# Side-chain choices in a minibinder against Rv2556c

The target was the UPF0047 protein Rv2556c from Mycobacterium tuberculosis.

Target sequence: MDTDVLDVDTARRRIVDLTDAVRAFCTAHDDGLCNVFVPHATAGVAIIETGAGSDEDLVDTLVRLLPRDDRYRHAHGSYGHGADHLLPAFVAPSVTVPVSGGQPLLGTWQSIVLVDLNQDNPRRSVRLSFVEG

Starting binder sequence: NLRQLAIQKLNQIIQDLKQQMAKPRSRIRAAARRKLAREQRYDSLEGEDREKYSVEMNADNAKDEAQDAKDLAIIAPLRTKARIARAQIAALQ

The predicted pose of the binder on its target:
């Protein structure tokens, strides 16, 4: 299994498009599965359209569902940090995409994005893994 | 048995092709990491510093994209040969 680790700065972006890095990783392979995993309790990965407002709408929707305030029983960390621990229940910590001929089989409007609303940890590791198939 | 020897030869061909692709694949991965890092640095700058870096960033990205095109041209025929060899193994099993 081939792996690569990206170091991603999320201090200024809640949504980071990883699609180009994933495509570059997949060019080292042929057919199989590419997994994109964020090994952090407070971040997730999604496949969405970017650049037409859906990425902003996602953030707005998540903030409404998971307000950063003191309502959570999980209360260590910064104010409202308990919301960040719930994010992976709404946006899973990984996606897996099929790969053919070294290309992830994404639709025209599908981008792989890191979703991170946490403000305490401005850098995230993203693990890319390829299983031949 | 002859079937197993043919599979062994095809696997050796695949390994040789992977070795030939190793350097261009590594360069493409490194370029993608640099592109991501440059975007992050651009986001961290403001005003004149951001504007000055934007010019440098665009030039460096274009240089990496040109090299990526060369590396993809090396990889594409090797990947095709590897795919054919894997299909031949599957047909023998």
């Amino acid at each position: 299994m081939d792996t690569d680790v990206l170091d991603v700065d999320t201090a200024r972006r809640r949504i980071v498009d990883l699609t180009d890095a994933v495509r570059a990783f997949c060019t080292a392979h042929d057919d199989g599965l590419c997994n994109v995993f964020v090994p952090h309790a407070t971040a997730g990965v999604a496949i969405i359209e970017t650049g037409a407002g859906s990425d902003e709408d996602l953030v707005d929707t998540l903030v409404r569902l998971l307000p950063r305030d003191d309502r959570y029983r999980h209360a260590h960390g910064s104010y409202g940090h308990g919301a960040d621990h719930l994010l992976p229940a709404f946006v899973a910590p990984s996606v897996t995409v099929p790969v053919s001929g070294g290309q992830p089989l994404l639709g025209t409007w599908q981008s792989i994005v890191l979703v991170d609303l946490n403000q305490d940890n401005p850098r995230r590791s993203v693990r890319l893994s390829f299983v031949e198939g | 048995n002859l079937r197993q020897l043919a599979i062994q030869k095809l696997n050796q061909i695949i390994q040789d092709l992977k070795q030939q692709m190793a350097k261009p694949r590594s360069r493409i991965r490194a370029a993608a990491r640099r592109k991501l890092a440059r975007e992050q640095r651009y986001d961290s700058l403001e005003g004149e510093d951001r504007e000055k870096y934007s010019v440098e960033m665009n030039a460096d990205n274009a240089k990496d994209e040109a090299q990526d095109a060369k590396d993809l041209a090396i990889i594409a025929p090797l990947r095709t040969k590897a795919r054919i060899a894997r299909a031949q193994i599957a047909a023998l099993q």

All structures and binding effects described here were predicted by computation, and none was measured.

## The binder's first helix and the target helix

The first candidate carried K35R, in the binder's first helix, and predicted affinity stayed about level with the start. Lysine had formed a salt bridge with target D20, and arginine, also positively charged, did the same. Contacts shifted elsewhere to no net benefit, so the starting design remained the incumbent, the best design so far and the basis for the next change.

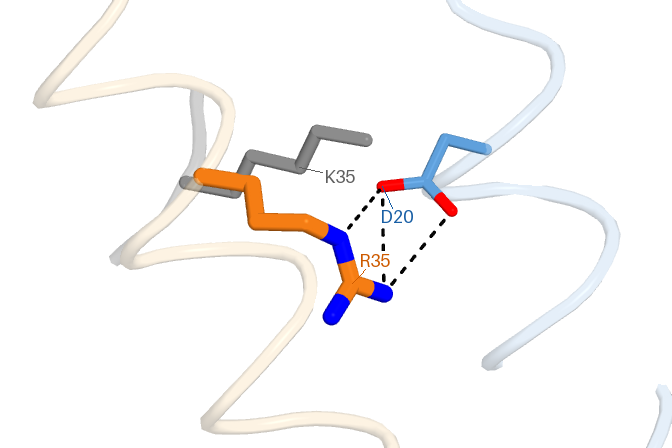
K35R beside target D20, with the old side chain in gray, the new one in orange and the target residue in blue. Dashes in these pictures mark polar contacts in a single prediction; only those that persist from model to model count as bonds in the text.

With R25V, also in the first helix, predicted affinity rose sharply. Arginine and valine both rested against target A28, but binder R29 now gained a hydrogen bond to the backbone of target F25. Alanine offers only a methyl group, so a compact nonpolar partner probably suited it better than a long, charged one. This candidate became the incumbent.

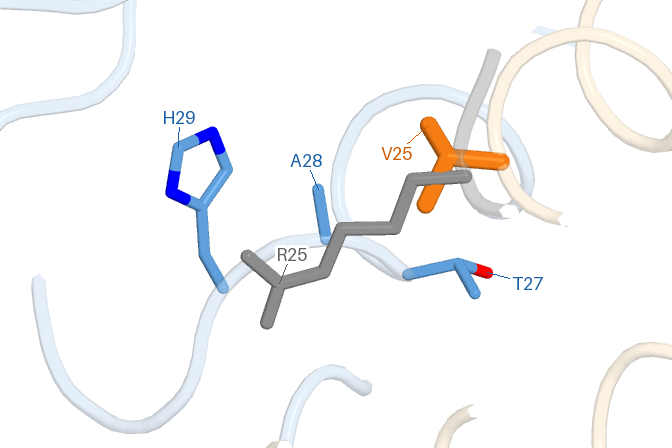
R25V with target T27, A28 and H29.

K35R was then made alongside V25, and the predicted effect was neutral. Arginine kept the salt bridge to target D20 and also lay against that residue, while binder E39 gained a salt bridge to target R13. Binder R79 lost its hydrogen bond to the backbone of target H29. The added contacts brought no overall advantage, and K35 stayed.

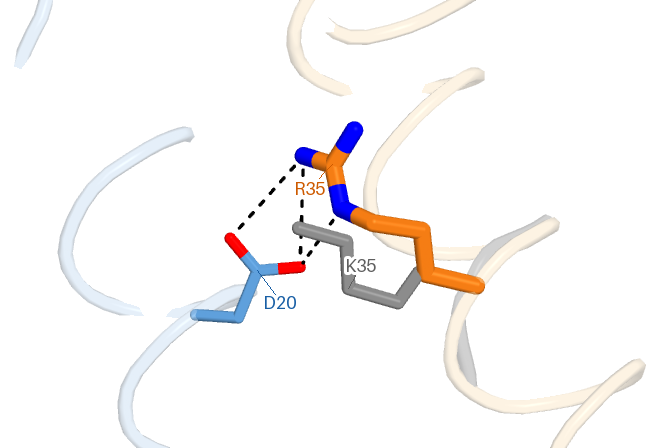
K35R next to target D20.

## The second helix and the target loops

A candidate pairing E48Q with R79K, both in the binder's second helix, came out level in the prediction and was set aside. Position 48 had no stable contact with the target in either form. R79 had donated hydrogen bonds to the backbone of target T27, H29 and G101 and nestled against H29, D30, G101 and G102. Lysine retained only the bonds to T27 and H29, which suggested that arginine's broader contact was dispensable.

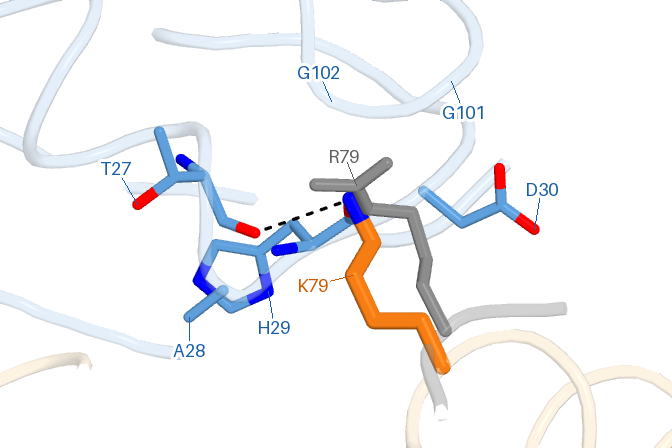
R79K among target T27, A28, H29, D30, G101 and G102.

The predicted effect of E39W, in the first helix, was negative. Glutamate had only grazed target R13, and tryptophan found no lasting partner. Farther away, binder R79 lost its hydrogen bonds to the backbone of target H29 and G101. An acidic side chain near R13 may have been more useful than a large aromatic ring with nothing to cover, and E39 was retained.

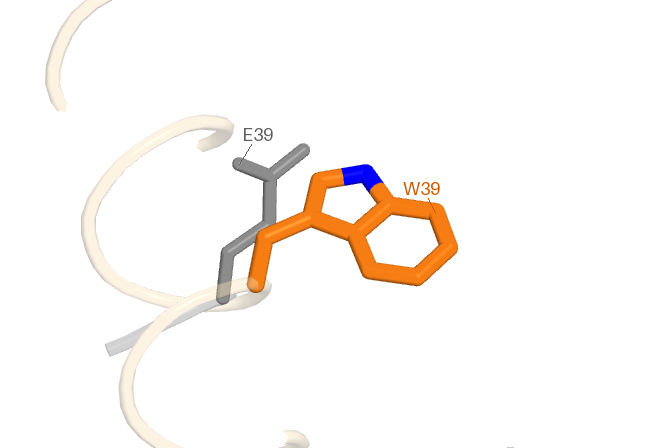
E39W, with no target residue near enough to be drawn.

E48Q alone left predicted affinity essentially unchanged and was not kept. Neither glutamate nor glutamine engaged the target, and no other contact moved. This made it less likely that the earlier pairing with R79K had hidden opposing effects.

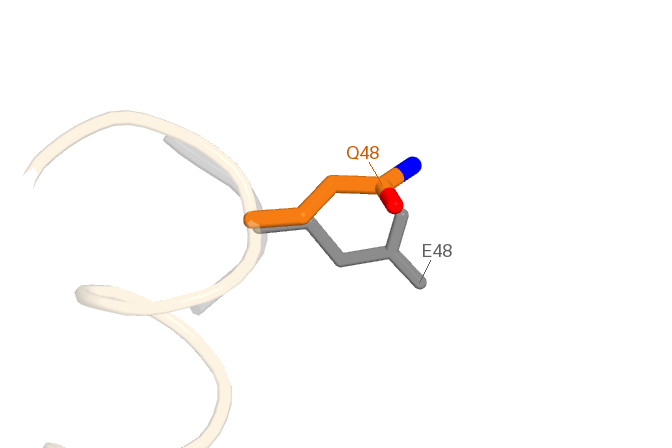
E48Q, with no target residue within drawing range.

When D43Q was introduced in the first helix, the modelled interface deteriorated. Aspartate had both touched target R13 and formed a salt bridge with it, whereas neutral glutamine kept only the touch. Binder R79 also lost its bonds to the backbone of target H29 and G101. A negative charge plausibly suited this target loop, where R12 and R13 sit side by side, and D43 stayed.

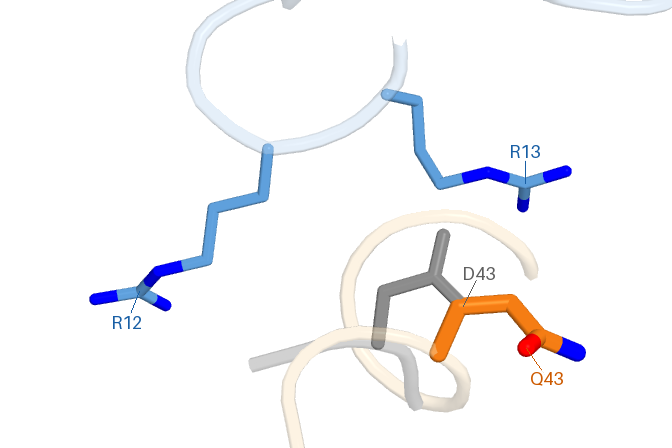
D43Q beside target R12 and R13.

R50Q together with R79K made no appreciable difference to predicted affinity, so the incumbent stood. Position 50, in the second helix, held no steady contact before or after. K79 gave up arginine's packing but preserved the hydrogen bonds to target T27, H29 and G101. Backbone carbonyls can accept hydrogen bonds from either basic side chain, which may explain the tolerance.

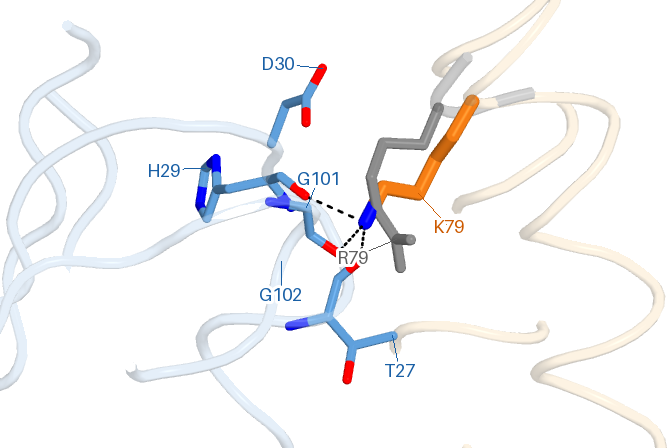
R79K with target T27, H29, D30, G101 and G102.

## Charged residues along the first helix

The candidate with R33K came out slightly ahead in the prediction and became the incumbent. Lysine reproduced what arginine had done along a target strand: a salt bridge to D4, a hydrogen bond to the V5 backbone and contact with L6. Elsewhere, binder R29 lost contact with target A24, and binder S44 with target R12. These contacts did not explain the small gain.

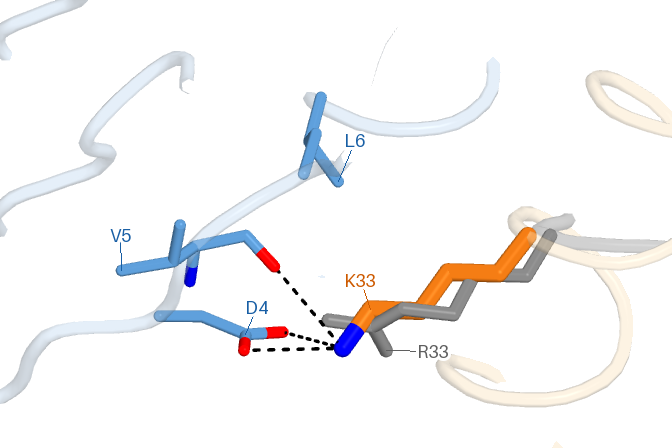
R33K alongside target D4, V5 and L6.

Predicted affinity fell when K35Y and D43M were combined, and both were dropped. Tyrosine lost the salt bridge to target D20 and made no stable contact in its place. Methionine still lay against target R13 but could not pair with its charge. New hydrogen bonds to target D9 and R12 evidently did not compensate. The missing charge pairs were a likely cause, although the cost could not be divided between the changes.

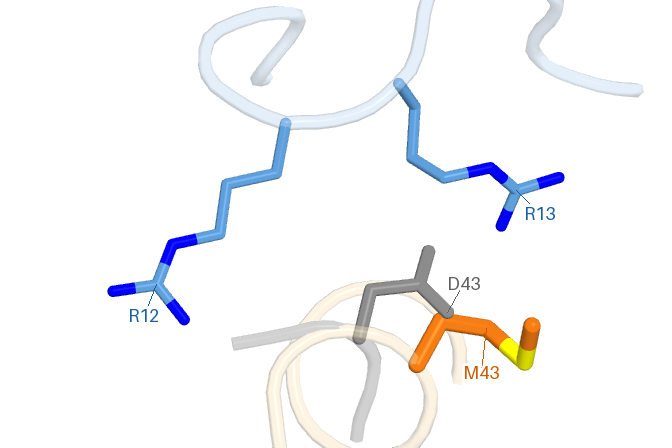
D43M near target R12 and R13.

R29G had a strongly negative predicted effect and was rejected. Arginine had formed a salt bridge with target D2, leaned against target F25 and hydrogen-bonded to its backbone. Glycine did none of this, and the losses spread to binder A32 and K35, which released target A21 and D20, respectively. Glycine also tends to destabilize helices, so it may have loosened this whole stretch of the binder.

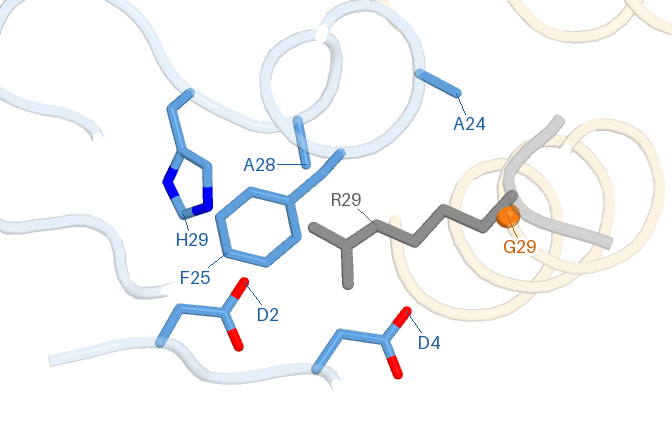
R29G with target D2, D4, A24, F25, A28 and H29.

On the incumbent carrying V25 and K33, K35R finished even in the prediction and was not adopted. The salt bridge to target D20 persisted, and binder A32 gained contact with that aspartate, while binder R83 lost a salt bridge to target D31. Either positive side chain appeared to serve at position 35.

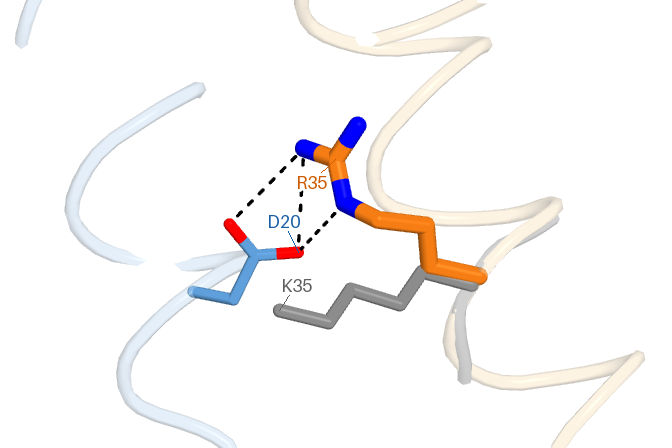
K35R and target D20.

## The second helix around target D30

The modelled interface improved slightly with E65F and R79K, both in the second helix, and the pair entered the incumbent. Position 65 made no sustained target contact as glutamate or phenylalanine. K79 kept the hydrogen bonds to the backbone of target T27 and G101 and added one to H29, while arginine's packing disappeared. Neither change was tested alone, and the contacts gave no clear reason for the gain, so neither could take the credit.

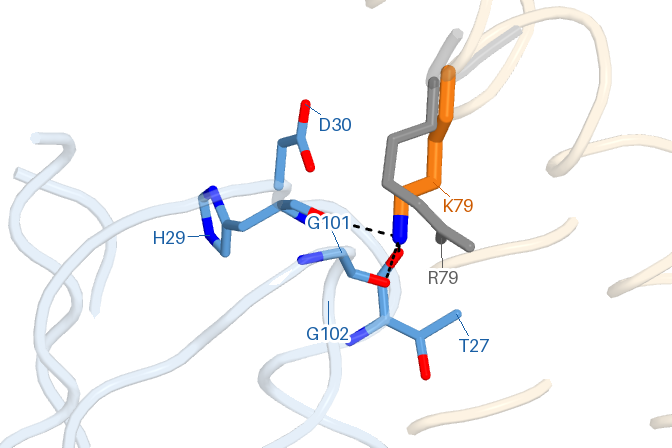
R79K amid target T27, H29, D30, G101 and G102.

Combining K35R with R86K produced a tie in the prediction, and neither was carried forward. Position 35 again held its salt bridge to target D20. In the second helix, R86 had paired with target D30, whereas lysine merely brushed target E132. The D30 bridge therefore seemed expendable here, unless small gains in contact elsewhere masked its loss.

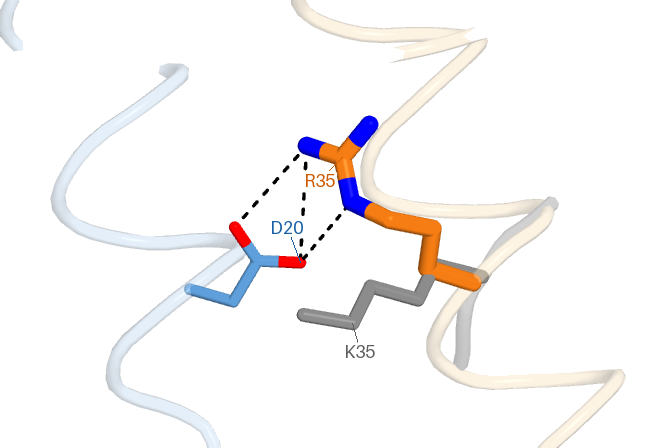
K35R shown with target D20.

## The first helix's contact face and the interface rim

Predicted affinity held steady with M21L and Q40N, both in the first helix, leaving the incumbent in place. Position 21 had no regular target partner in either form. Q40 had rested on target D9, and the shorter asparagine touched and hydrogen-bonded to both D9 and R13. Such bonds replace bonds to water, which may be why they brought no evident benefit.

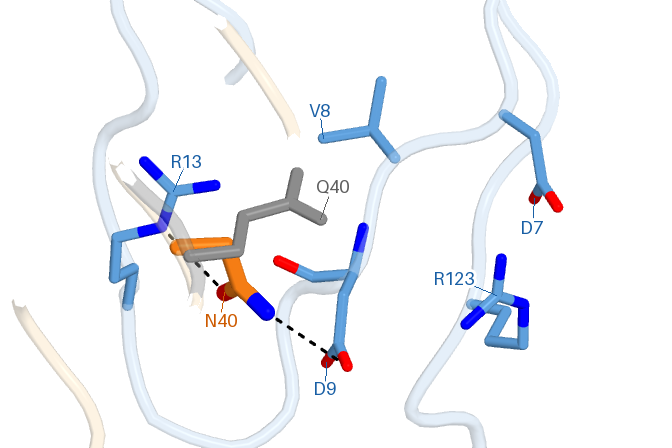
Q40N among target D7, V8, D9, R13 and R123.

A candidate with A32M and D43Q came out far behind in the prediction and was discarded. Alanine had sat against target A21, and methionine spread across D20, A21 and A24 of the same helix. Q43 again lacked the salt bridge to target R13. D43Q alone had cost less, albeit on an earlier incumbent, so methionine may have added to the damage by crowding a close approach between helices.

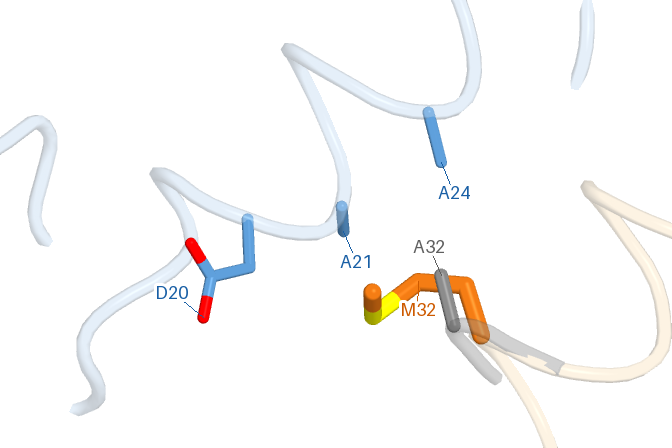
A32M facing target D20, A21 and A24.

E51A and L72K, both in the second helix, were together neutral in the prediction and were not retained. Position 51 had no firm target contact either way, and lysine gave up the faint contact that L72 had made with target T27. Binder K79 also lost its bond to the backbone of target G101. Both changed positions appeared peripheral.

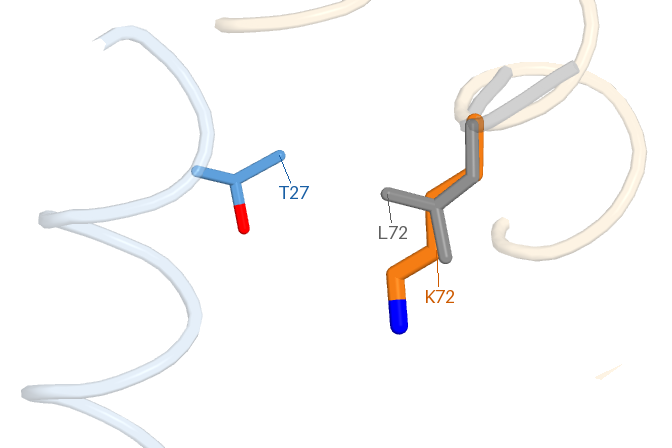
L72K near target T27.

Q40N by itself neither raised nor lowered predicted affinity appreciably, so Q40 stayed. Asparagine again added hydrogen bonds to target D9 and R13, but binder D43 lost its salt bridge to R13, and K79 its bond to target G101. The gains and losses may have cancelled. It was also possible that the charge of D43 mattered more than the exact geometry of its bridge.

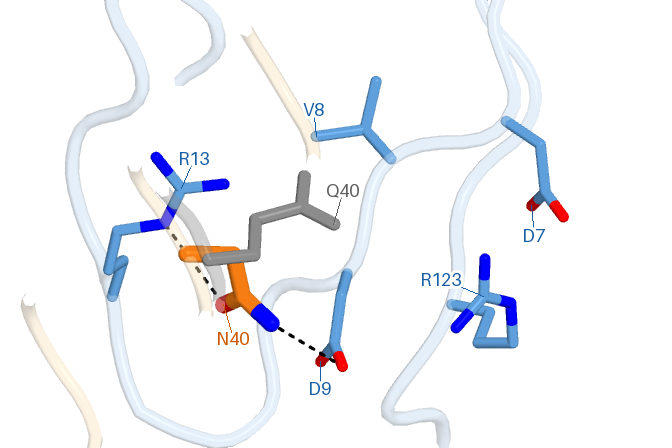
Q40N with target D7, V8, D9, R13 and R123.

With V25Y and L36H in the first helix, the modelled interface deteriorated severely. Tyrosine kept the contact with target A28, reached F25, and hydrogen-bonded to D2, H29 and the F25 backbone. Meanwhile binder R29 lost its own bond to that backbone, and binder A32 left target A21. Histidine skimmed target D7, V8, V16 and D17 as leucine had, but no longer L18. The bulky tyrosine may have displaced its neighbors, though a cost from histidine could not be excluded. Neither change was kept.

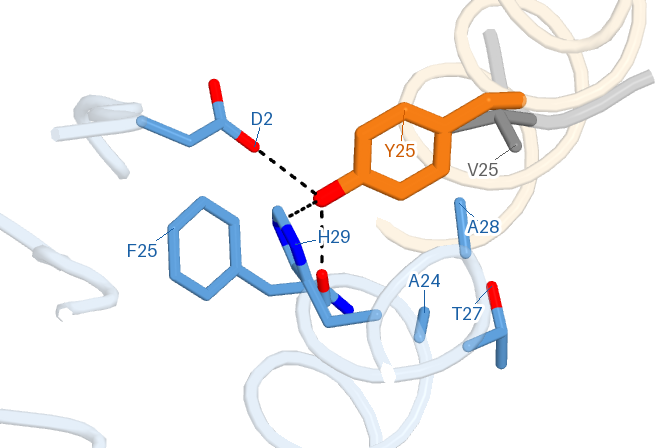
V25Y among target D2, A24, F25, T27, A28 and H29.

## The whole interface

The best design overall carried R25V, R33K, E65F and R79K. It came out far ahead of the start in the prediction, with R25V the largest step, and its interface was modelled with confidence.

Final binder sequence: NLRQLAIQKLNQIIQDLKQQMAKPVSRIRAAAKRKLAREQRYDSLEGEDREKYSVEMNADNAKDFAQDAKDLAIIAPLKTKARIARAQIAALQ

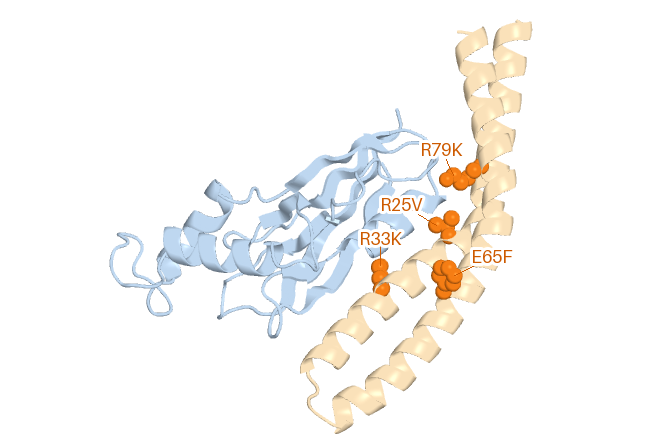
The final complex, with the target in pale blue, the binder in pale orange and the side chains that differ from the start as orange spheres.

The predictions favored a first helix with compact nonpolar side chains facing the target helix: V25 against target A28 and A32 against target A21. Between them, binder I28 met target A24, though it was never varied.

Around that patch, they favored complementary charges. Binder R29 reached target D2 and the F25 backbone, while position 33 paired with target D4, with lysine slightly preferred. Lysine or arginine at 35 served target D20, and aspartate at 43 suited target R13. At position 40, either glutamine or asparagine fitted beside target D9. On the second helix, either basic residue at 79 supplied hydrogen bonds to the backbone of target T27, H29 and G101, while the bridge from R86 to target D30 seemed less important.

The changes to avoid, by these predictions, were glycine at 29, tryptophan at 39 and loss of the negative charge at 43. Tyrosine at 25 or 35, methionine at 32 and histidine at 36 were also suspect, although each appeared only alongside another change. Extra contacts alone were a poor guide to predicted affinity, which was best served by small side chains where the helices met and matched charges around them.